Researcher: A tryptophan sits on a helix in the middle of this site, flanked by valines. The target is an SseB family protein from Miniimonas arenae, possibly a single domain of it, and the binder is an 85-residue minibinder.

Target sequence: MAEPRRATPLEVAIRRATQGRVPTEVAVWSLYVATVFVLTPMTESGAPAPEGVQPLVLHREGKPFLAAFTHPDRVHPQFGEGRAVASLPGSVLLGAGAPEVGVVVNPATDIGFELPAEGLMAFRAVVQGPPPEEEGAAG

Starting binder: NEEEEEEFFDEFERLAKMLWRLWLRIYRLAKSGDEEDEEELERQYRLLRMLLRRLKRMYEAFGEPRAFYYFRDERRRRYLEEELQ

Computed backbone of the complex, before any changes:
């Protein structure tokens, strides 16, 4: 008997955070270390776009979010029209957007996760920032 | 098997919680700007990076799809569309 696909660690973290079993930040760290999947443009001929990976942007209540998926099977084939599925590290995804752009994972599902731009900026301030002596020394 | 998966996810989440607490400590130390905290802050950043590498290794060992470009094969896409009808 074939077994169903195991939930990814990110999917489990999202479920547990939604259930209140772990803080939301556990899902954020899980996302940071995960391999995630995004939809990126292709040319009309079906060739990959030469600009590289450009994750789909969704607007939610007028605010932009980069869309990501925990596994290729979360992307219905109909969304593949005109777009390729590409993988990238979650650390790259979380560093990729402009300051006003959030991240949404598995949008419109019960294993969805949304990180608004404000929270993402706070997260980046520690993870990507230099040691504090640079702030004082560099002037 | 389900028991092993639960133990894996418990350990994974434990490490992620450690990272969250460490993130908070680094944030507070960096905000204070105290010179006496410089060596402590460097130690905390080294620990942060070490824990991140461990968490990532655990994630990869669980059997996630590898980090490669995944482009849909035209034949594979047509097959999936037929399956969904």
């Amino acid at each position: 008997m074939a077994e169903p696909r195991r939930a990814t660690p990110l999917e489990v973290a999202i479920r547990r955070a939604t259930q209140g079993r772990v803080p939301t930040e556990v899902a954020v760290w899980s996302l940071y270390v995960a391999t995630v999947f995004v939809l990126t443009p292709m040319t009309e001929s079906g060739a990959p776009a030469p600009e590289g990976v450009q994750p789909l942007v969704l607007h939610r209540e007028g605010k932009p979010f980069l869309a990501a998926f925990t596994h290729p099977d979360r992307v219905h084939p109909q969304f593949g029209e005109g777009r390729a599925v590409a993988s990238l590290p979650g650390s790259v995804l979380l560093g990729a957007g402009a300051p006003e752009v959030g991240v949404v994972v598995n949008p419109a599902t019960d294993i969805g996760f949304e990180l608004p731009a404000e929270g993402l900026m706070a997260f980046r301030a520690v993870v990507q920032g230099p040691p504090p002596e640079e702030e004082g020394a560099a002037g | 098997n389900e028991e092993e998966e639960e133990e894996f996810f418990d350990e994974f989440e434990r490490l992620a919680k450690m990272l969250w607490r460490l993130w908070l400590r680094i944030y507070r130390l960096a905000k204070s700007g105290d010179e006496e905290d410089e060596e402590e802050l460097e130690r905390q950043y080294r620990l942060l990076r070490m824990l991140l590498r461990r968490l990532k290794r655990m994630y990869e060992a669980f059997g996630e799809p590898r980090a490669f470009y995944y482009f849909r094969d035209e034949r594979r896409r047509r097959y999936l569309e037929e399956e969904l009808q």

How do the two meet?

Modeller: All structures and outcomes here are computed predictions, and none is a measurement. That tryptophan, the target's Trp29, faces the binder's first two helices. They cover a mostly nonpolar surface running from the target's Pro9 to its Val126, while a binder strand pairs with the target's strand at Val85. Each round is compared with the baseline, the best design so far.

Researcher: What does Trp20Gln do, in the binder's first helix?

Modeller: It brings a large predicted gain and becomes the baseline. The tryptophan lay against the target's Pro23 and Glu25. Glutamine keeps the Glu25 contact and hydrogen bonds to the target's Trp29, so a slimmer, polar side chain seems to suit this partly charged edge. The gain comes despite binder Tyr45 losing its hydrogen bond to the target's Val126 backbone, and binder Phe71 leaving the target's Pro48.

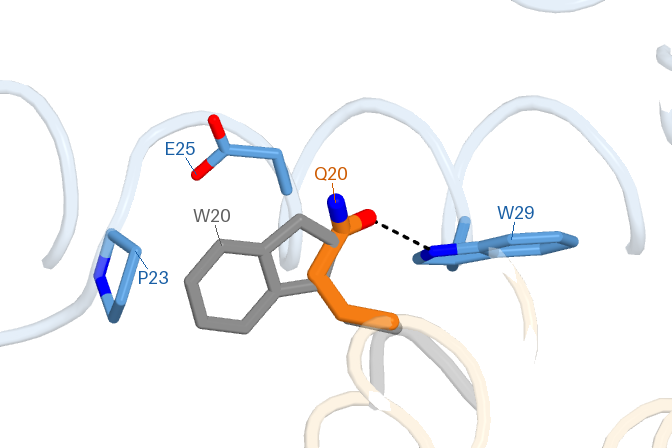
Trp20Gln beside Pro23, Glu25 and Trp29, with the old side chain gray, the new one orange and target residues blue. Each close-up shows one of several predicted models, with close polar atoms joined by dashes; some don't hold up in repeat predictions, and the text doesn't count them.

Researcher: And Leu19Ile, next door?

Modeller: A large predicted loss. Leucine rested on the target's Trp29, and with isoleucine the binder has no reliable placement. Isoleucine branches closer to the backbone, which may spoil the fit against the ring.

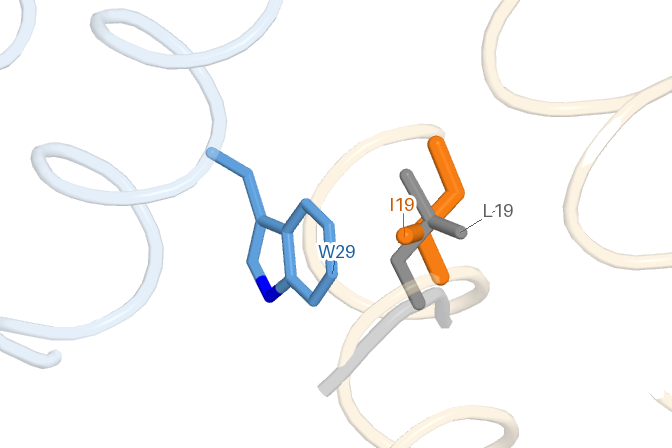
Leu19Ile with the target's Trp29.

Researcher: How about Ile26Met/Tyr27Val/Arg75Ile/Leu80Tyr, in the first and third helices?

Modeller: The predicted loss is large, with no trustworthy complex. Binder Ile26 and Tyr27 both covered the target's Val126, whereas Arg75 and Leu80 had no lasting contact. Disturbing that nonpolar cover is a plausible cause, but the changes cannot be separated.

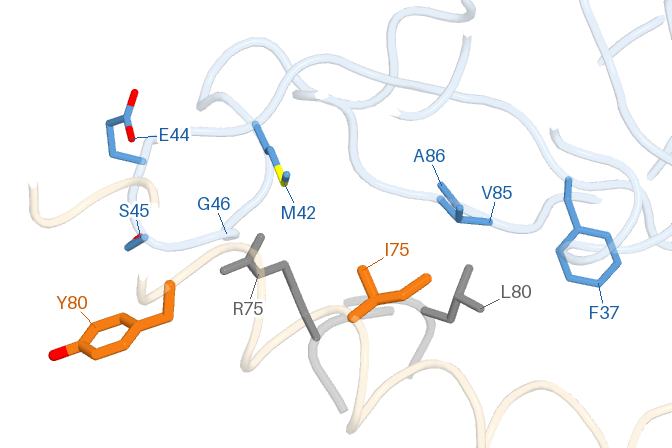
Arg75Ile/Leu80Tyr laid onto the earlier pose, near the target's Phe37, Met42, Val85 and Ala86.

Researcher: What happens with Tyr45Ile in the second helix?

Modeller: It gives a large predicted loss. Tyrosine lay along the target's Gly129 and Pro130, and the variant cannot be placed with confidence. A flat ring stacks well against proline and exposed backbone, which the shorter isoleucine probably cannot imitate.

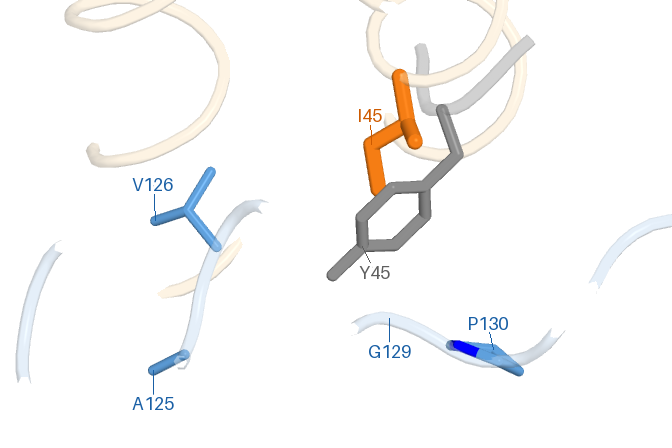
Tyr45Ile near the target's Val126, Gly129 and Pro130.

Researcher: And Phe62Asp, at the end of that helix?

Modeller: Again a large predicted loss, leaving the pose uncertain. Phenylalanine touched the target's Arg6 and Pro9, and its backbone hydrogen bonded to Arg6. Aspartate could in principle pair with the arginine, but nonpolar contact appears to be worth more here.

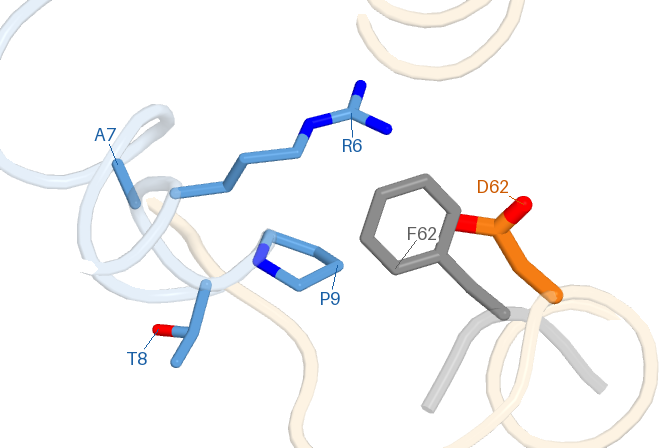
Phe62Asp with the target's Arg6, Ala7, Thr8 and Pro9.

Researcher: What about Lys17Asp/Gln20Ile/Leu55Met/Leu80Thr, spread over all three helices?

Modeller: Together they produce a large predicted loss, and no dependable pose. Binder Lys17 touched the target's Val26, Leu55 met its Trp29 and Val33, and Leu80 had no regular partner. Isoleucine cannot make Gln20's hydrogen bond to Trp29, though that is only one possible reason.

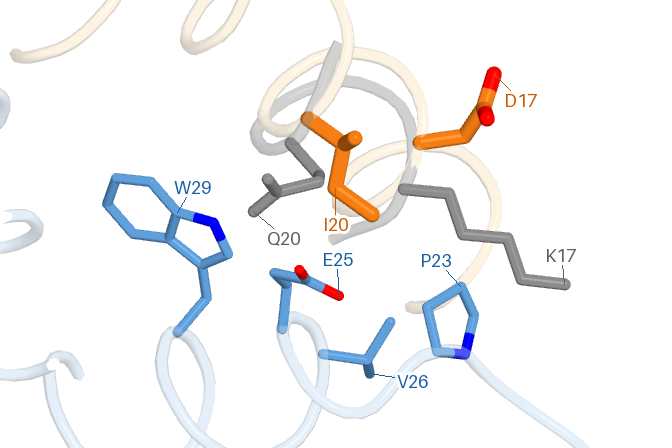
Gln20Ile and Lys17Asp near the target's Pro23, Glu25, Val26 and Trp29.

Researcher: How does Glu83Val fare, near the end of the third helix?

Modeller: It registers as a predicted loss. Neither side chain keeps in touch with the target, so the contacts do not explain it. Valine's weaker preference for helices might contribute.

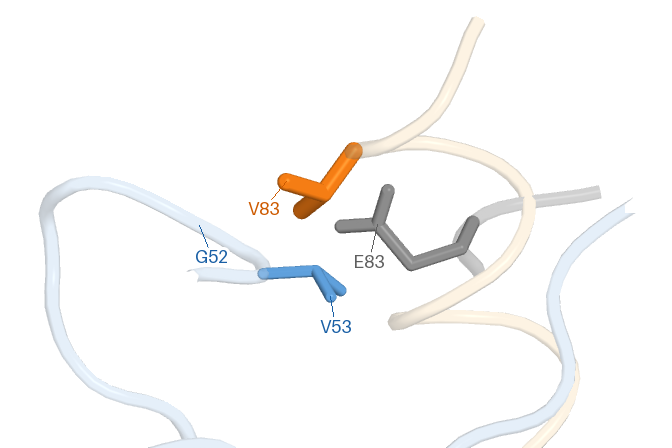
Glu83Val near the target's Gly52 and Val53, with the old binder laid onto the new pose.

Researcher: And Asp10Glu/Gln20Asn/Ile26Gln/Arg46Ala, in the first two helices?

Modeller: The result is a large predicted loss, without a credible docking. Binder Asp10 had a salt bridge to the target's Arg16, while Arg46 had no stable contact. Asparagine may be too short to reach the target's Trp29, and Gln26 would put a polar group against its Val126. No single change can be blamed.

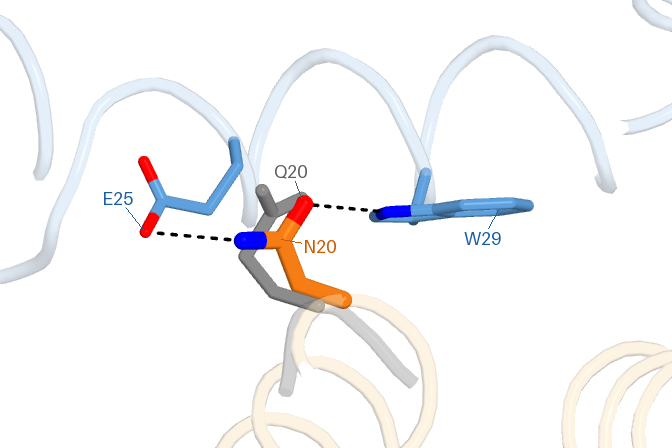
Gln20Asn with the target's Glu25 and Trp29.

Researcher: What does Arg49Lys do in the second helix?

Modeller: It causes a large predicted loss, and the placement becomes unreliable. Arginine only grazed the target's Pro130, and lysine keeps the charge, so the contacts leave this unexplained.

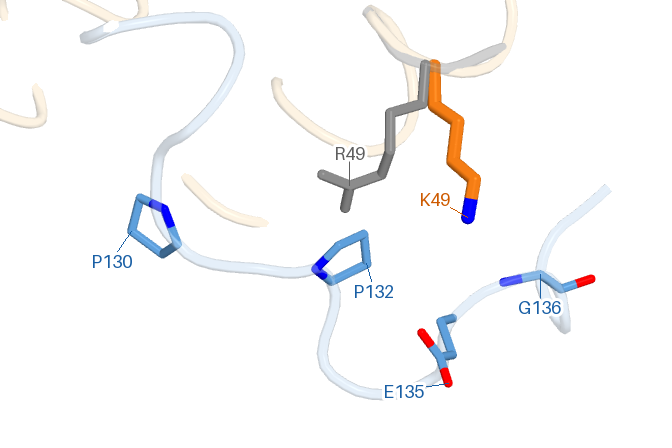
Arg49Lys near the target's Pro130, Pro132, Glu135 and Gly136.

Researcher: And Glu6Pro, early in the first helix?

Modeller: That is a predicted loss. Glutamate formed a salt bridge with the target's Arg16, and proline makes no consistent contact. The missing bridge could matter, as could proline's tendency to disrupt a helix.

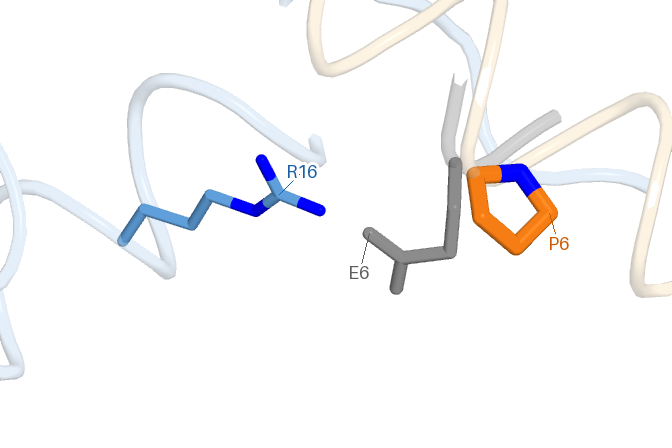
Glu6Pro with the target's Arg16.

Researcher: How about Leu52Ile in the second helix?

Modeller: A predicted gain, and it joins the baseline. Both side chains lie against the target's Trp29 and Tyr32, and binder Trp23 now hydrogen bonds to the backbone of the target's Phe123. The new shape may seat the helices better. The same swap had the opposite effect at binder position 19, so branching must be judged site by site.

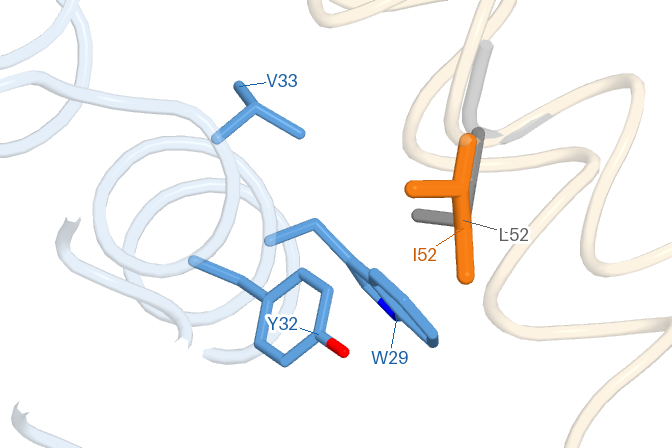
Leu52Ile with the target's Trp29, Tyr32 and Val33.

Researcher: What comes of Gly63Lys, in the loop after that helix?

Modeller: A loss is predicted. Glycine just brushed the target's Arg6, and lysine finds no lasting partner. The binder shifts: its Glu64 loses a hydrogen bond to the target's Thr35, and its Pro65 and Tyr70 come away from the target's Phe37 and Val85. The turn may need glycine's backbone freedom to position those residues.

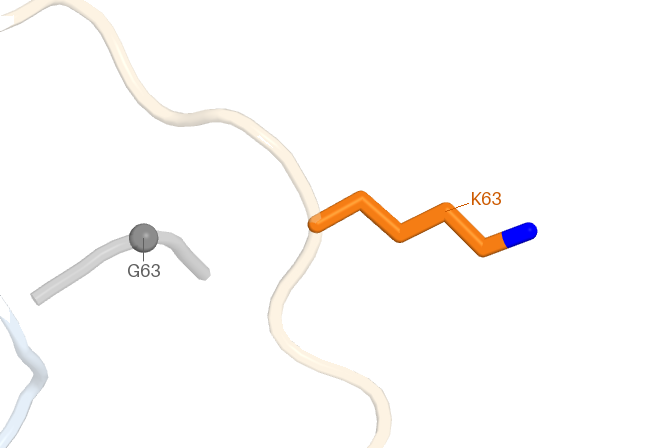
Gly63Lys with the old binder laid onto the new pose, and no target residue close enough to be drawn.

Researcher: And Tyr45Arg, back in the second helix?

Modeller: This too is a predicted loss. Arginine hydrogen bonds to the target's Val126 backbone but gives up tyrosine's contact with Gly129 and Pro130, and binder Trp23 loses its bond to the target's Phe123. With both isoleucine and arginine falling short, the aromatic ring seems to matter.

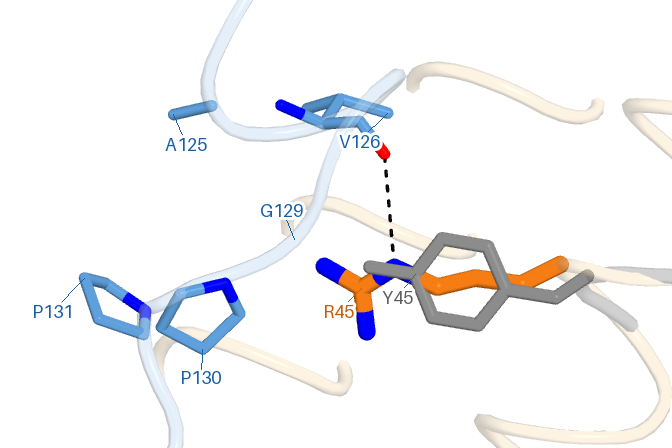
Tyr45Arg near the target's Val126, Gly129 and Pro130.

Researcher: What about Glu6His in the first helix?

Modeller: Predicted binding is essentially unchanged, and the baseline keeps glutamate. The salt bridge to the target's Arg16 gives way to a glancing contact. That suggests the bridge is dispensable, and that proline's loss here owed more to its effect on the backbone.

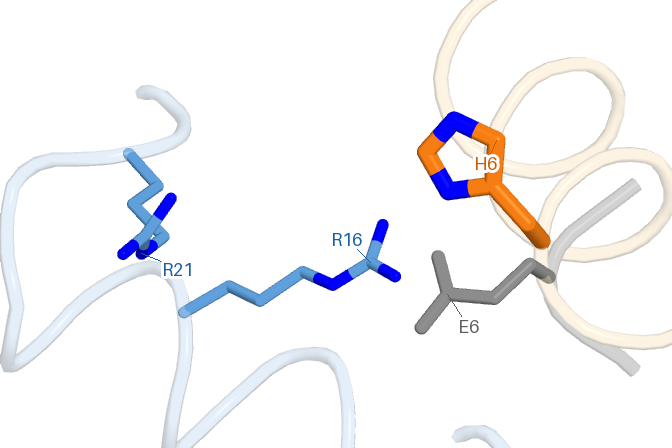
Glu6His with the target's Arg16 and Arg21.

Researcher: And Phe9Leu, a turn further along?

Modeller: It leads to a large predicted loss. Phenylalanine reached the target's Pro9, Val12 and Arg16, but leucine misses Arg16. Binder Leu55 also leaves the target's Trp29, although binder Tyr45 gains contact with Val126. A broad ring probably fills this patch better.

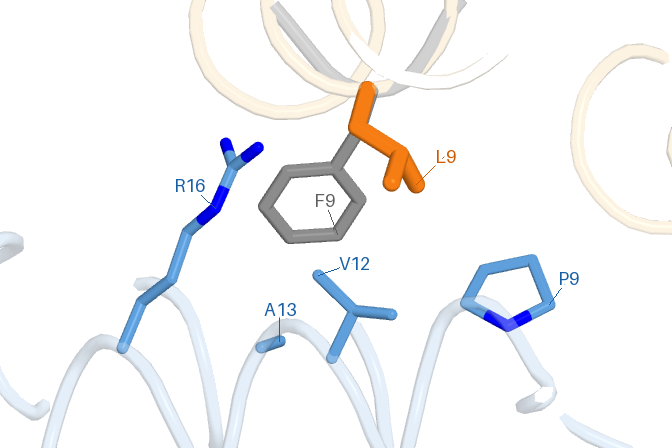
Phe9Leu with the target's Pro9, Val12, Ala13 and Arg16.

Researcher: What does Glu13Phe do, on the same helix face?

Modeller: It yields a predicted gain and is carried forward. Glutamate touched the target's Arg16, Val22 and Val26, with a salt bridge to Arg16. Phenylalanine still meets those residues and adds the target's Val12 and Ala13. Binder Asp10 loses its own bridge to Arg16 as well, so covering this largely nonpolar hollow appears to outweigh pairing charges.

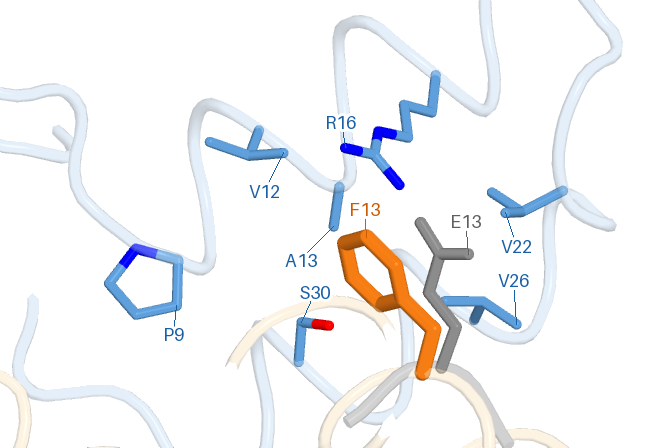
Glu13Phe among the target's Val12, Ala13, Arg16, Val22 and Val26.

Researcher: How about Phe8Tyr/Phe9Trp/Leu55Phe/Phe62Leu, in the first two helices?

Modeller: The prediction stays about level, so the baseline stands. Binder Trp9 keeps the target's Pro9 and Val12, and Phe55 adds the target's Ser30 to Trp29 and Val33. However, binder Tyr8 lets go of Pro9, and Leu62 loses Arg6 and only skims Pro9. The pose moves, taking binder Phe12 off Ser30 and Tyr70 off Val85. Helpful and harmful effects may be cancelling.

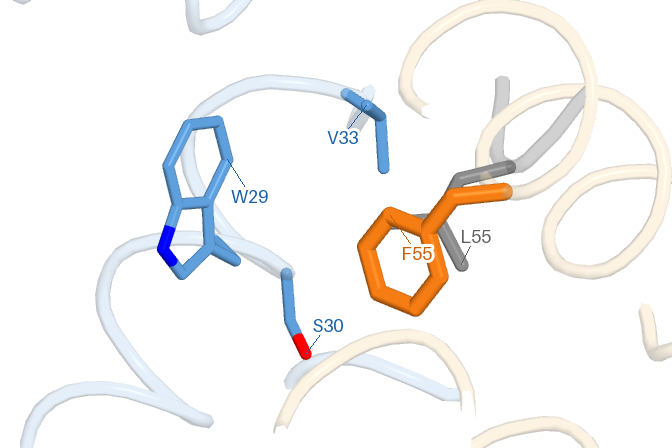
Leu55Phe with the target's Trp29, Ser30 and Val33.

Researcher: And Lys17Gly/Trp23Phe/Tyr27Gln/Ala30Gln, all in the first helix?

Modeller: They add up to a predicted gain and enter the baseline. Binder Phe23 keeps the target's Trp29, Phe123 and Val126, while giving up Ala122 and the backbone hydrogen bond. Gln27 meets Val126 as tyrosine did, and Gly17 retains only a faint touch on the target's Val26. Unlike alanine, Gln30 lightly reaches the target's Ala125, Val126, Gly129 and Pro130. Smaller side chains at 23 and 27 may let the helix settle, but no change can be credited alone.

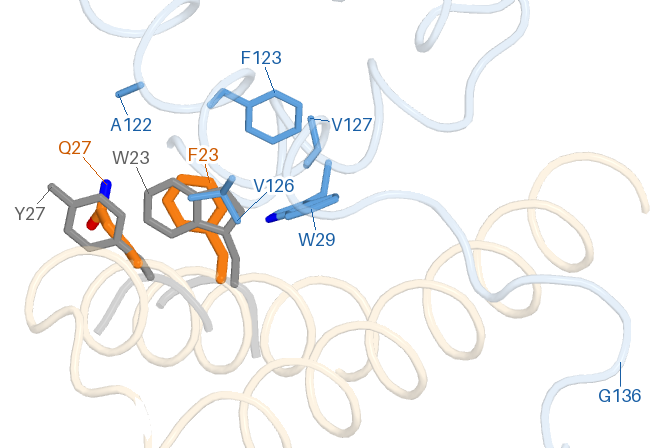
Trp23Phe and Tyr27Gln near the target's Trp29, Ala122, Phe123 and Val126.

Researcher: Which design is best overall?

Modeller: The one carrying Glu13Phe/Lys17Gly/Trp20Gln/Trp23Phe/Tyr27Gln/Ala30Gln/Leu52Ile. It shows a large predicted gain over the start, and its interface is modelled with confidence.

Final binder: NEEEEEEFFDEFFRLAGMLQRLFLRIQRLQKSGDEEDEEELERQYRLLRMLIRRLKRMYEAFGEPRAFYYFRDERRRRYLEEELQ

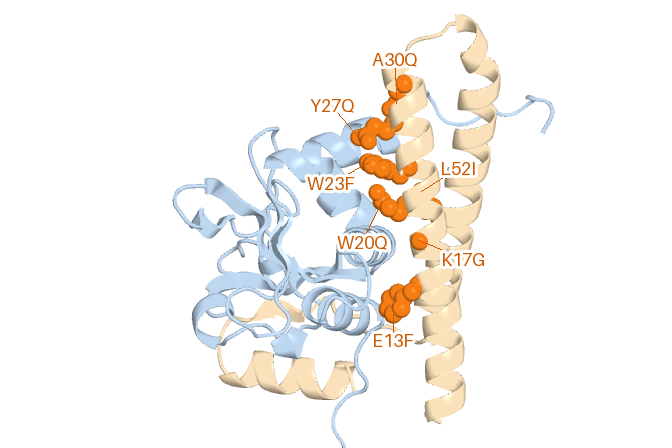
The whole final complex, with the target pale blue, the binder pale orange and side chains that differ from the start as orange spheres.

Researcher: So what does this target want from a binder?

Modeller: The predictions favor a closely fitted nonpolar surround for the target's Trp29, supplied by leucine at binder position 19, isoleucine at 52, and residues such as Phe23 and Leu55. At its edge, they favor glutamine at 20, offering a hydrogen bond.

They also favor aromatic rings at binder positions 9 and 13, over the target's patch from Pro9 to Val26, and tyrosine at 45 against its Gly129 and Pro130. Binder Ile26 covers the target's Val126, while Phe62 and Tyr59 hold the region around its Pro9. Salt bridges to the target's Arg16 appear expendable.

In the binder, the predictions argue against isoleucine at 19, leucine at 9, aspartate at 62 and proline at 6. Gly63 is best left to shape its turn, and Arg49 and Glu83 are worth keeping, even though their contacts do not reveal why.